# Designing an antibody Fv against ribosomal protein bS6

The target is small ribosomal subunit protein bS6 from a Chloroflexota bacterium: MRDYELLYIVHPQVDQEGLTAVIEEVKALIESTGGAVHKVEPWGLRRLAYPIQKVREGQYVLMQIGLDPQGVTEVKRGLKLKELIIRHLIVRMNE

The starting binder is an antibody Fv: VH: EVQLVESGGGLVQPGGSLRLSCAASGFTISDYPMTWVRQAPGKGLEWVSVISPGGGTTYADSVKGRFTISRHNSKNTLFLQMNSLRAEDTAVYYCARHDVLQGFDVWGQGTTVTVSS VL: DIQMTQSPSSLSASVGDRVTITCRASQSIDLDLNWYQQKPGKAPKLLIFAARLLETGAPSRFSGSGSGTDFTLTISSLQPEDFATYYCQQDYDLSDATFGQGTKLEIK

This is the structural model for those sequences.
Amino acid sequence: MRDYELLYIVHPQVDQEGLTAVIEEVKALIESTGGAVHKVEPWGLRRLAYPIQKVREGQYVLMQIGLDPQGVTEVKRGLKLKELIIRHLIVRMNE
Amino acid sequence: EVQLVESGGGLVQPGGSLRLSCAASGFTISDYPMTWVRQAPGKGLEWVSVISPGGGTTYADSVKGRFTISRHNSKNTLFLQMNSLRAEDTAVYYCARHDVLQGFDVWGQGTTVTVSS
Amino acid sequence: DIQMTQSPSSLSASVGDRVTITCRASQSIDLDLNWYQQKPGKAPKLLIFAARLLETGAPSRFSGSGSGTDFTLTISSLQPEDFATYYCQQDYDLSDATFGQGTKLEIK
Repeated sequence: MRDYELLYIVHPQVDQEGLTAVIEEVKALIESTGGAVHKVEPWGLRRLAYPIQKVREGQYVLMQIGLDPQGVTEVKRGLKLKELIIRHLIVRMNE
Repeated sequence: EVQLVESGGGLVQPGGSLRLSCAASGFTISDYPMTWVRQAPGKGLEWVSVISPGGGTTYADSVKGRFTISRHNSKNTLFLQMNSLRAEDTAVYYCARHDVLQGFDVWGQGTTVTVSS
Repeated sequence: DIQMTQSPSSLSASVGDRVTITCRASQSIDLDLNWYQQKPGKAPKLLIFAARLLETGAPSRFSGSGSGTDFTLTISSLQPEDFATYYCQQDYDLSDATFGQGTKLEIK
């Protein structure tokens, strides 16, 4: 299991209760692959570098997570299927 | 205005060391993955190293154990410490910001490193 | 390690030509591919991101297509300022943002 940093952007019209639900769905997705969530850091609403599908802002969430290398592909696929998640980026922490 | 400016390049002998700096303005460096990319004379772009917002670091195999990426958040500056330099490390070194939406959206103009006896 | 292979390595074309450059990934990278333009002595400049989306300020004659392993950059009508080297780059691998070897576009 390696440590990763996951940054994702949630649709700006999602309210606080909805954001909490999205975060729990992402945690469940990671855990379903045998991974772990070590830390969750909501960064709040931030302006996007360009509009995506009529939105100019997004709610950024940073997570520190543990995944097996094979679990990375499964997590990325699951994130792309979530309509409320506009984009994501996963970076390996330390080699 | 968003800007990256590299410095610290120069001529160095094989086995020597050099530290590159990349000063950022117009944005907070710790909010983005920050990357070094190099280009040998007449060659293509080669990814070198990244530091994530959380401080995680990763390196290309060709530089592992010799190069160290770091940042100083209060100075808003990215660094690349290069040790045990080899002739094949001769290149222009760019720093770049990775935007989650757009890949490498901001680049510096580069600083030249020449490793020659 | 995801390897990016561009084709062709170089080509010559005339102003007004339609130009197509391809990029192949060694495994599926979905839409996580970017295209850059680089002129001699200058830093690279982002043209296309997410395989298909045009960067703000990039000319509309540039377009990107593809997904998975095969991607294409198209210039619909070549202009004098488009003679440059073009690179693809993948964002799929979490810690290894590899580039293609480049495609040099020269004046015929």

The site is mostly a β-sheet face, where the target's hydrophobic L7, I9, W43, L62, L89 and V91 lie among polar E5, R46 and Q64. A loop carrying L48 to I52, a helix carrying K76 and K80, and the C-terminal tail complete it. Residues are numbered sequentially along each chain, not by an antibody scheme. All structures and changes in binding here are computed, not measured.

Round 1. The binder is altered by L to E at light-chain position 94, in CDR-L3, and its predicted grip loosens. The leucine rests against target V91, whereas the glutamate variant cannot be placed reliably. A charge is probably unwelcome beside that valine, and we keep the starting design.

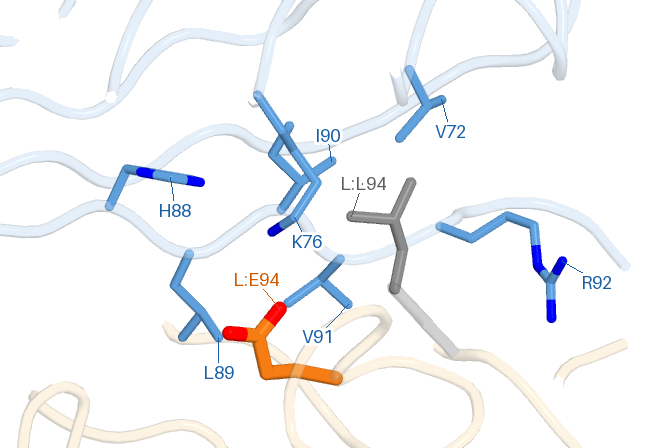
Light-chain L to E at position 94 is shown near target I90 and V91, with the old side chain gray, the new one orange and the target's residues blue. Only one of the repeated predictions is pictured each time, with dashes for its possible hydrogen bonds; the text counts only contacts that most of the models share.

Round 2. Put simply, T to S at heavy-chain position 58, in CDR-H2, is predicted to leave the binder sticking much as before. Threonine hydrogen-bonds to the backbone of target R92, while serine lies against target E95 instead. It looks like an even trade, and threonine stays.

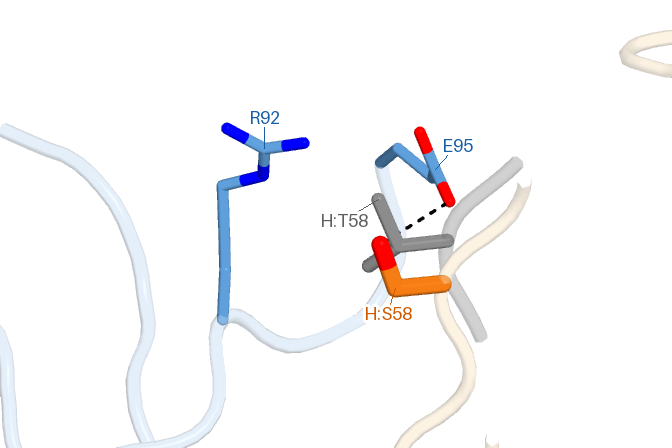
Heavy-chain T to S at position 58 appears with target R92 and E95.

Round 3. The binder bearing L to I at light-chain position 53, in CDR-L2, performs like the best design so far in the prediction. Neither residue keeps a lasting contact with the target, which probably explains the indifference. The replacement is set aside.

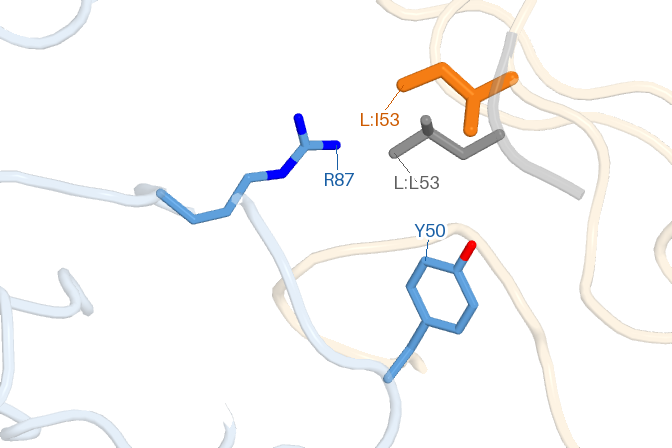
Light-chain L to I at position 53 is drawn with target Y50 and R87.

Round 4. We return to light-chain position 94 with L to F, and the modelled grip weakens. Leucine's contact with target V91 gives way to an uncertain binding arrangement. Since both glutamate and phenylalanine fall short, I suspect size and shape matter here as well as hydrophobicity. Leucine remains.

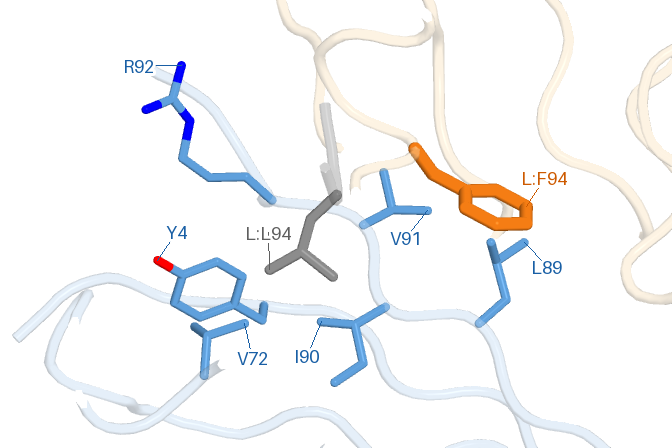
Light-chain L to F at position 94 is shown near target L89, I90 and V91, with the variant laid onto the earlier design's pose.

Round 5. With P to S at heavy-chain position 33, in CDR-H1, the binder is expected to stick about as before. Proline only grazes target L89, and serine holds nothing steadily. Elsewhere, heavy-chain D31 gains packing against target R46, while light-chain D32 loses its salt bridge to target K80. These shifts may cancel, and we keep proline.

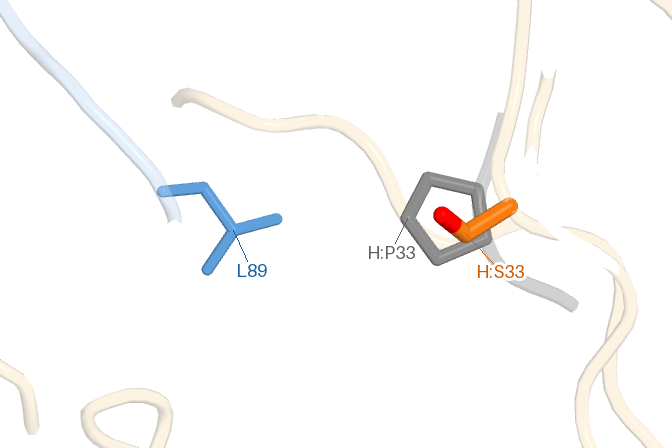
Heavy-chain P to S at position 33 appears with target L89.

Round 6. The variant carrying P to K at heavy-chain position 53, in CDR-H2, is predicted to underperform the best design so far. Proline sits against target W43, but with lysine no dependable pose emerges. A long, charged side chain may suit that aromatic surface poorly, and the replacement is dropped.

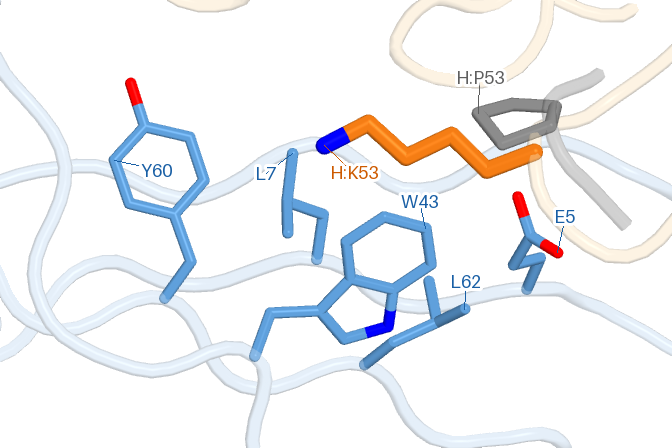
Heavy-chain P to K at position 53 is drawn with target E5, W43 and L62.

Round 7. The binder is altered by L to I at heavy-chain position 101, in CDR-H3, and its computed grip tightens greatly. Both isomers nestle among target I9, L48, I52 and R87, so those partners alone do not explain the gain. Around them, heavy-chain S52 and V100 gain packing against target E5 and H88 respectively, and light-chain L94 makes a backbone-to-backbone hydrogen bond with target I90. Light-chain D32 loses its salt bridge to target K80. Isoleucine branches closer to the backbone, which may seat the loop, and with it the Fv, more snugly. We carry it forward.

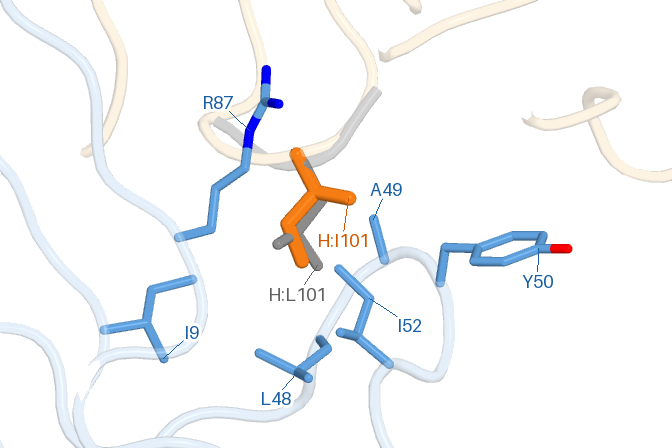
Heavy-chain L to I at position 101 is shown among target I9, L48, I52 and R87.

Round 8. In short, G to E at heavy-chain position 54, in CDR-H2, is predicted to make the binder stick less tightly. Glycine's backbone hydrogen-bonds to target E5, whereas glutamate finds no stable partner and the binder adopts a different pose. Repulsion from E5 or simple crowding could be responsible. The replacement is not kept.

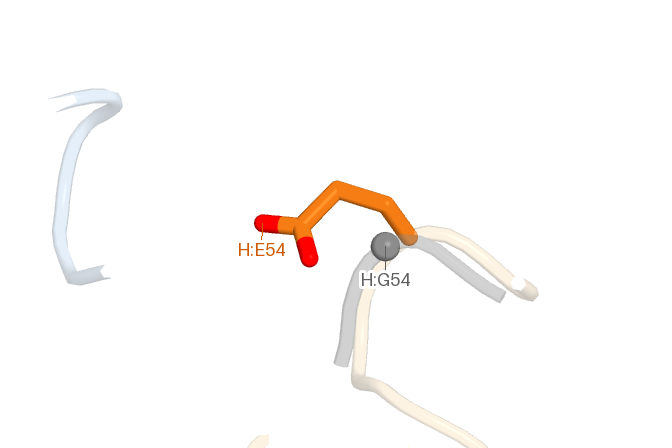
Heavy-chain G to E at position 54 is shown with the old binder laid onto the new pose and no target residue close enough to draw.

Round 9. The binder bearing D to Y at light-chain position 32, in CDR-L1, falls far below the best design so far in predicted binding. By now the aspartate forms a salt bridge with K76 on the target's helix. Tyrosine removes the charge and adds bulk, either of which could explain why the complex no longer settles convincingly. Aspartate stays.

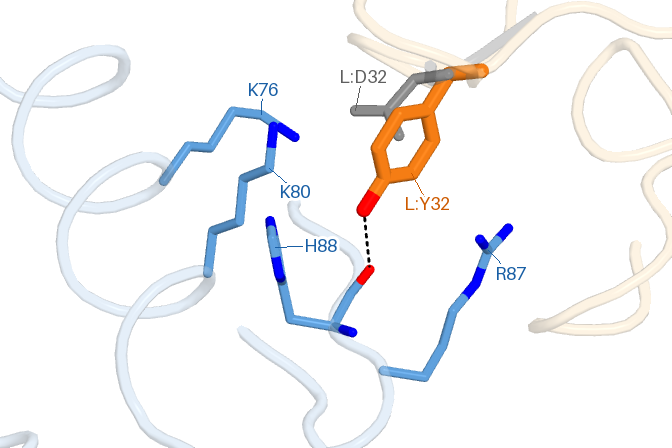
Light-chain D to Y at position 32 appears with target K76, K80, R87 and H88.

Round 10. The replacement is S to I at heavy-chain position 52, in CDR-H2, and the modelled grip loosens sharply. Serine hydrogen-bonds to target E5 and fits against both it and target M93. Isoleucine is larger and has no hydroxyl, and the variant lacks a reliable pose. I read this as a spot for a small hydrogen-bond donor, and serine is retained.

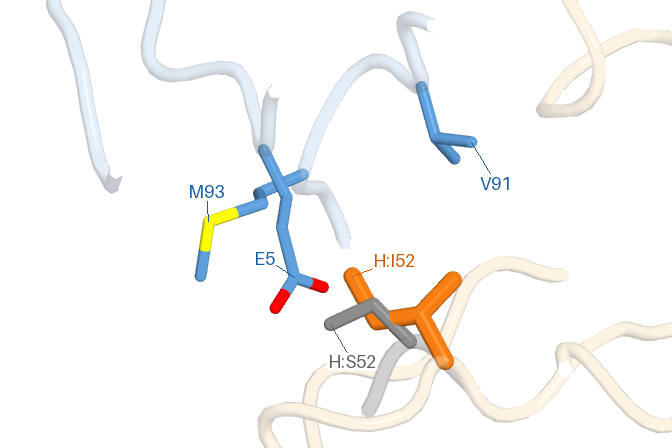
Heavy-chain S to I at position 52 is drawn with target E5, V91 and M93.

Round 11. Put simply, P to I at heavy-chain position 53 is predicted to make the binder stick more tightly. Isoleucine keeps proline's contacts with target W43 and L62, and adds packing and a backbone hydrogen bond to target E5. Proline has no amide hydrogen to donate, but lysine has one and fares worse, so the hydrophobic side chain probably matters too. Heavy-chain S52 shifts its packing from target E5 to V91, and heavy-chain V100 reaches target Y60. Heavy-chain T57 and T58 lose their hydrogen bonds to the backbone of target N94 and R92, though T58 now leans on R92. This becomes the best design so far.

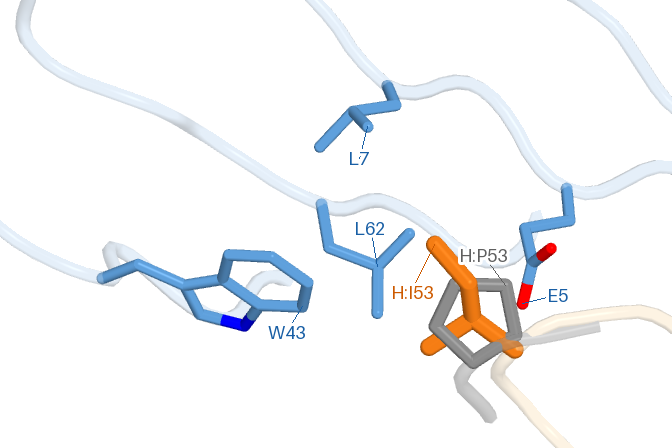
Heavy-chain P to I at position 53 is shown with target E5, L7, W43 and L62.

Round 12. The variant with G to K at heavy-chain position 56, in CDR-H2, is computed to trail the best design so far by a wide margin. Glycine just brushes target M93, while lysine rests against it, and the hydrogen bonds lost in round 11 return. However, packing is lost between heavy-chain I53 and target E5, and between heavy-chain H98 and target L89. The binder may be gaining the tail at the expense of the sheet. We keep glycine.

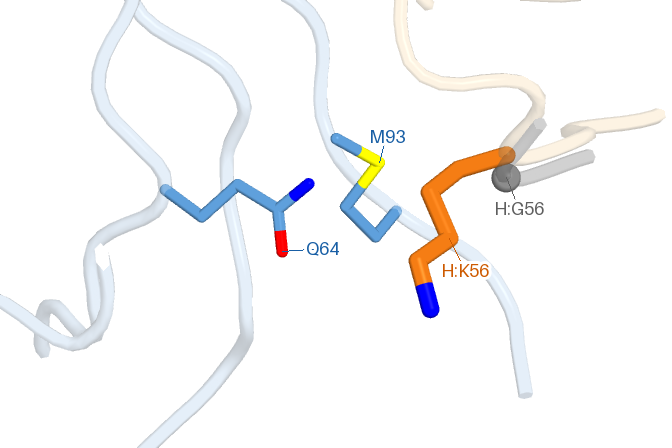
Heavy-chain G to K at position 56 appears with target Q64 and M93.

Round 13. The binder is altered by Y to E at light-chain position 92, in CDR-L3, and its predicted hold weakens. Tyrosine hydrogen-bonds to target T73 and lies along target K76. Glutamate still touches K76 but forms no salt bridge, and both the T73 bond and light-chain D32's bridge to K76 disappear. An extra acid near a lysine need not pair with it. Tyrosine stays.

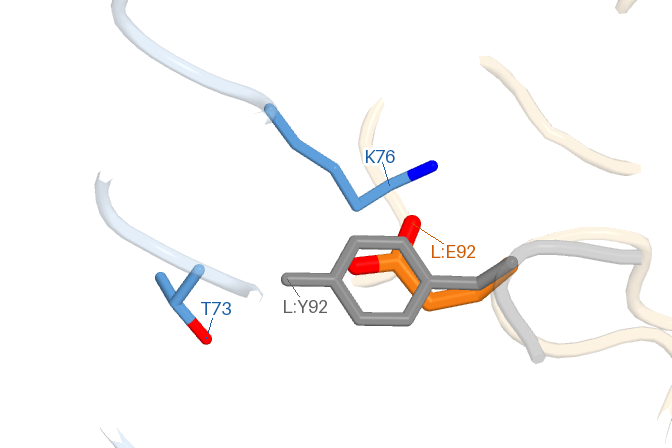
Light-chain Y to E at position 92 is drawn with target T73 and K76.

Round 14. With D to Y at heavy-chain position 99, in CDR-H3, the binder is expected to stick far less tightly. Aspartate hardly reaches target A49, whereas tyrosine covers target L48 and A49 and hydrogen-bonds to the A49 backbone. Other contacts appear too, but heavy-chain V100 comes away from target Y60 and L89, and heavy-chain I53 loses its packing against target E5. As in round 12, the new contacts seem not to repay those lost on the sheet. Aspartate remains.

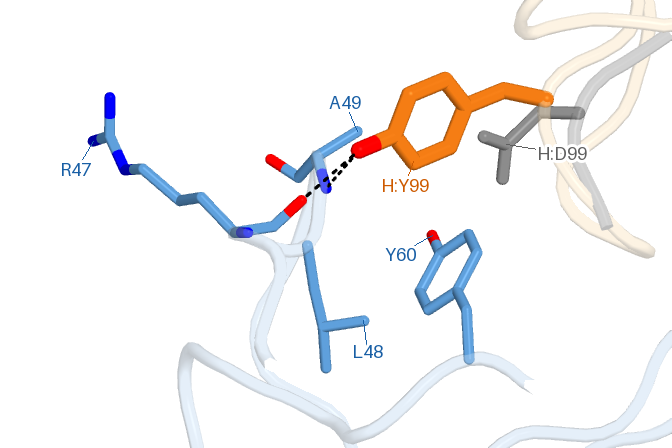
Heavy-chain D to Y at position 99 is shown near target L48, A49 and Y60.

Round 15. The binder bearing T to H at heavy-chain position 58 underperforms the best design so far in the prediction. Histidine keeps threonine's packing against target R92 and E95 and even adds a hydrogen bond to E95. The contacts do not explain the loss, and we keep threonine.

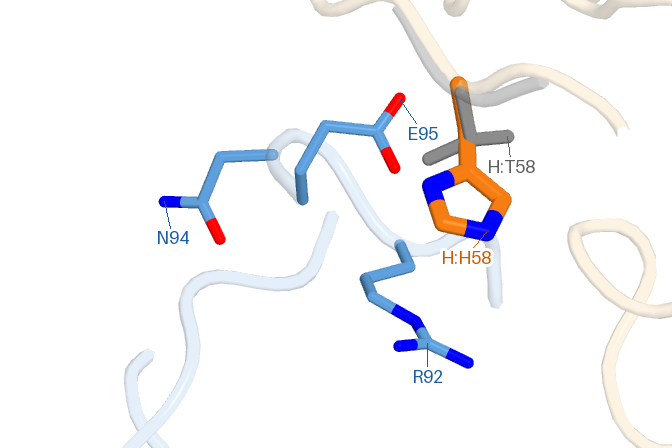
Heavy-chain T to H at position 58 appears with target R92, N94 and E95.

Round 16. The replacement is G to S at heavy-chain position 54, and the computed grip tightens. Serine preserves the backbone hydrogen bond to target E5, adds side-chain bonds to target E5 and Q64, and fits against target Q64 and M93. Heavy-chain T58 also gains contact with target N94. Unlike glutamate, serine is small, neutral and able to donate a hydrogen bond, which plausibly suits this acidic spot. It is carried forward.

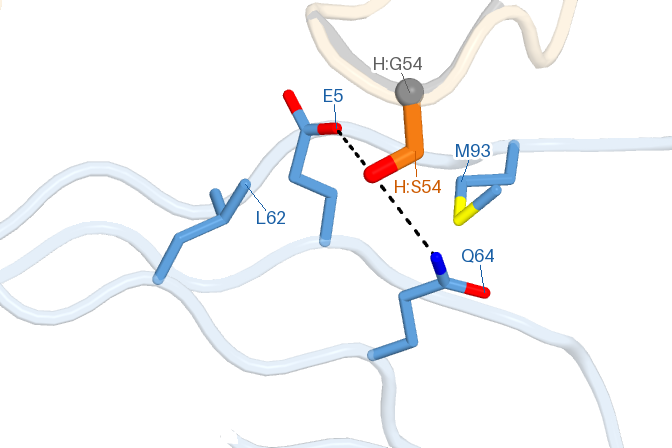
Heavy-chain G to S at position 54 is drawn with target E5, L62, Q64 and M93.

The best design overall carries three heavy-chain replacements: P to I at position 53, G to S at position 54 and L to I at position 101. It is predicted to bind far better than the starting design, and its interface is modelled with confidence.

Its sequence is: VH: EVQLVESGGGLVQPGGSLRLSCAASGFTISDYPMTWVRQAPGKGLEWVSVISISGGTTYADSVKGRFTISRHNSKNTLFLQMNSLRAEDTAVYYCARHDVIQGFDVWGQGTTVTVSS VL: DIQMTQSPSSLSASVGDRVTITCRASQSIDLDLNWYQQKPGKAPKLLIFAARLLETGAPSRFSGSGSGTDFTLTISSLQPEDFATYYCQQDYDLSDATFGQGTKLEIK

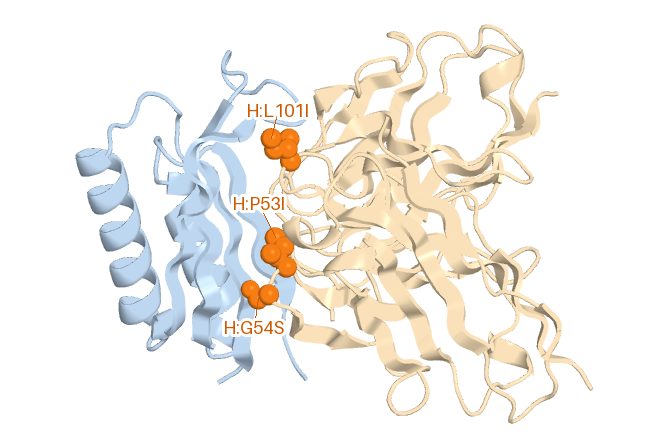
The whole final complex is shown with the target pale blue, the binder pale orange and the side chains that differ from the start as orange spheres.

For this target, the predictions favor branched hydrophobic residues in CDR-H3, with heavy-chain V100 on the sheet and isoleucine rather than leucine at 101, against target I9, L48, I52 and R87. In CDR-H2 they favor small hydrogen-bond donors at heavy-chain 52 and 54 around target E5, flanking an isoleucine at 53 that covers target W43 and L62. On the light chain they favor keeping acidic D32 and aromatic Y92 against target K76, and leucine over glutamate or phenylalanine at 94.

They disfavor lysine at heavy-chain 53, glutamate at 54, and the bulkier residues tried at 52, 56, 58 and 99. Above all, they suggest caution with any replacement that gains contacts at the rim while giving up packing on the sheet.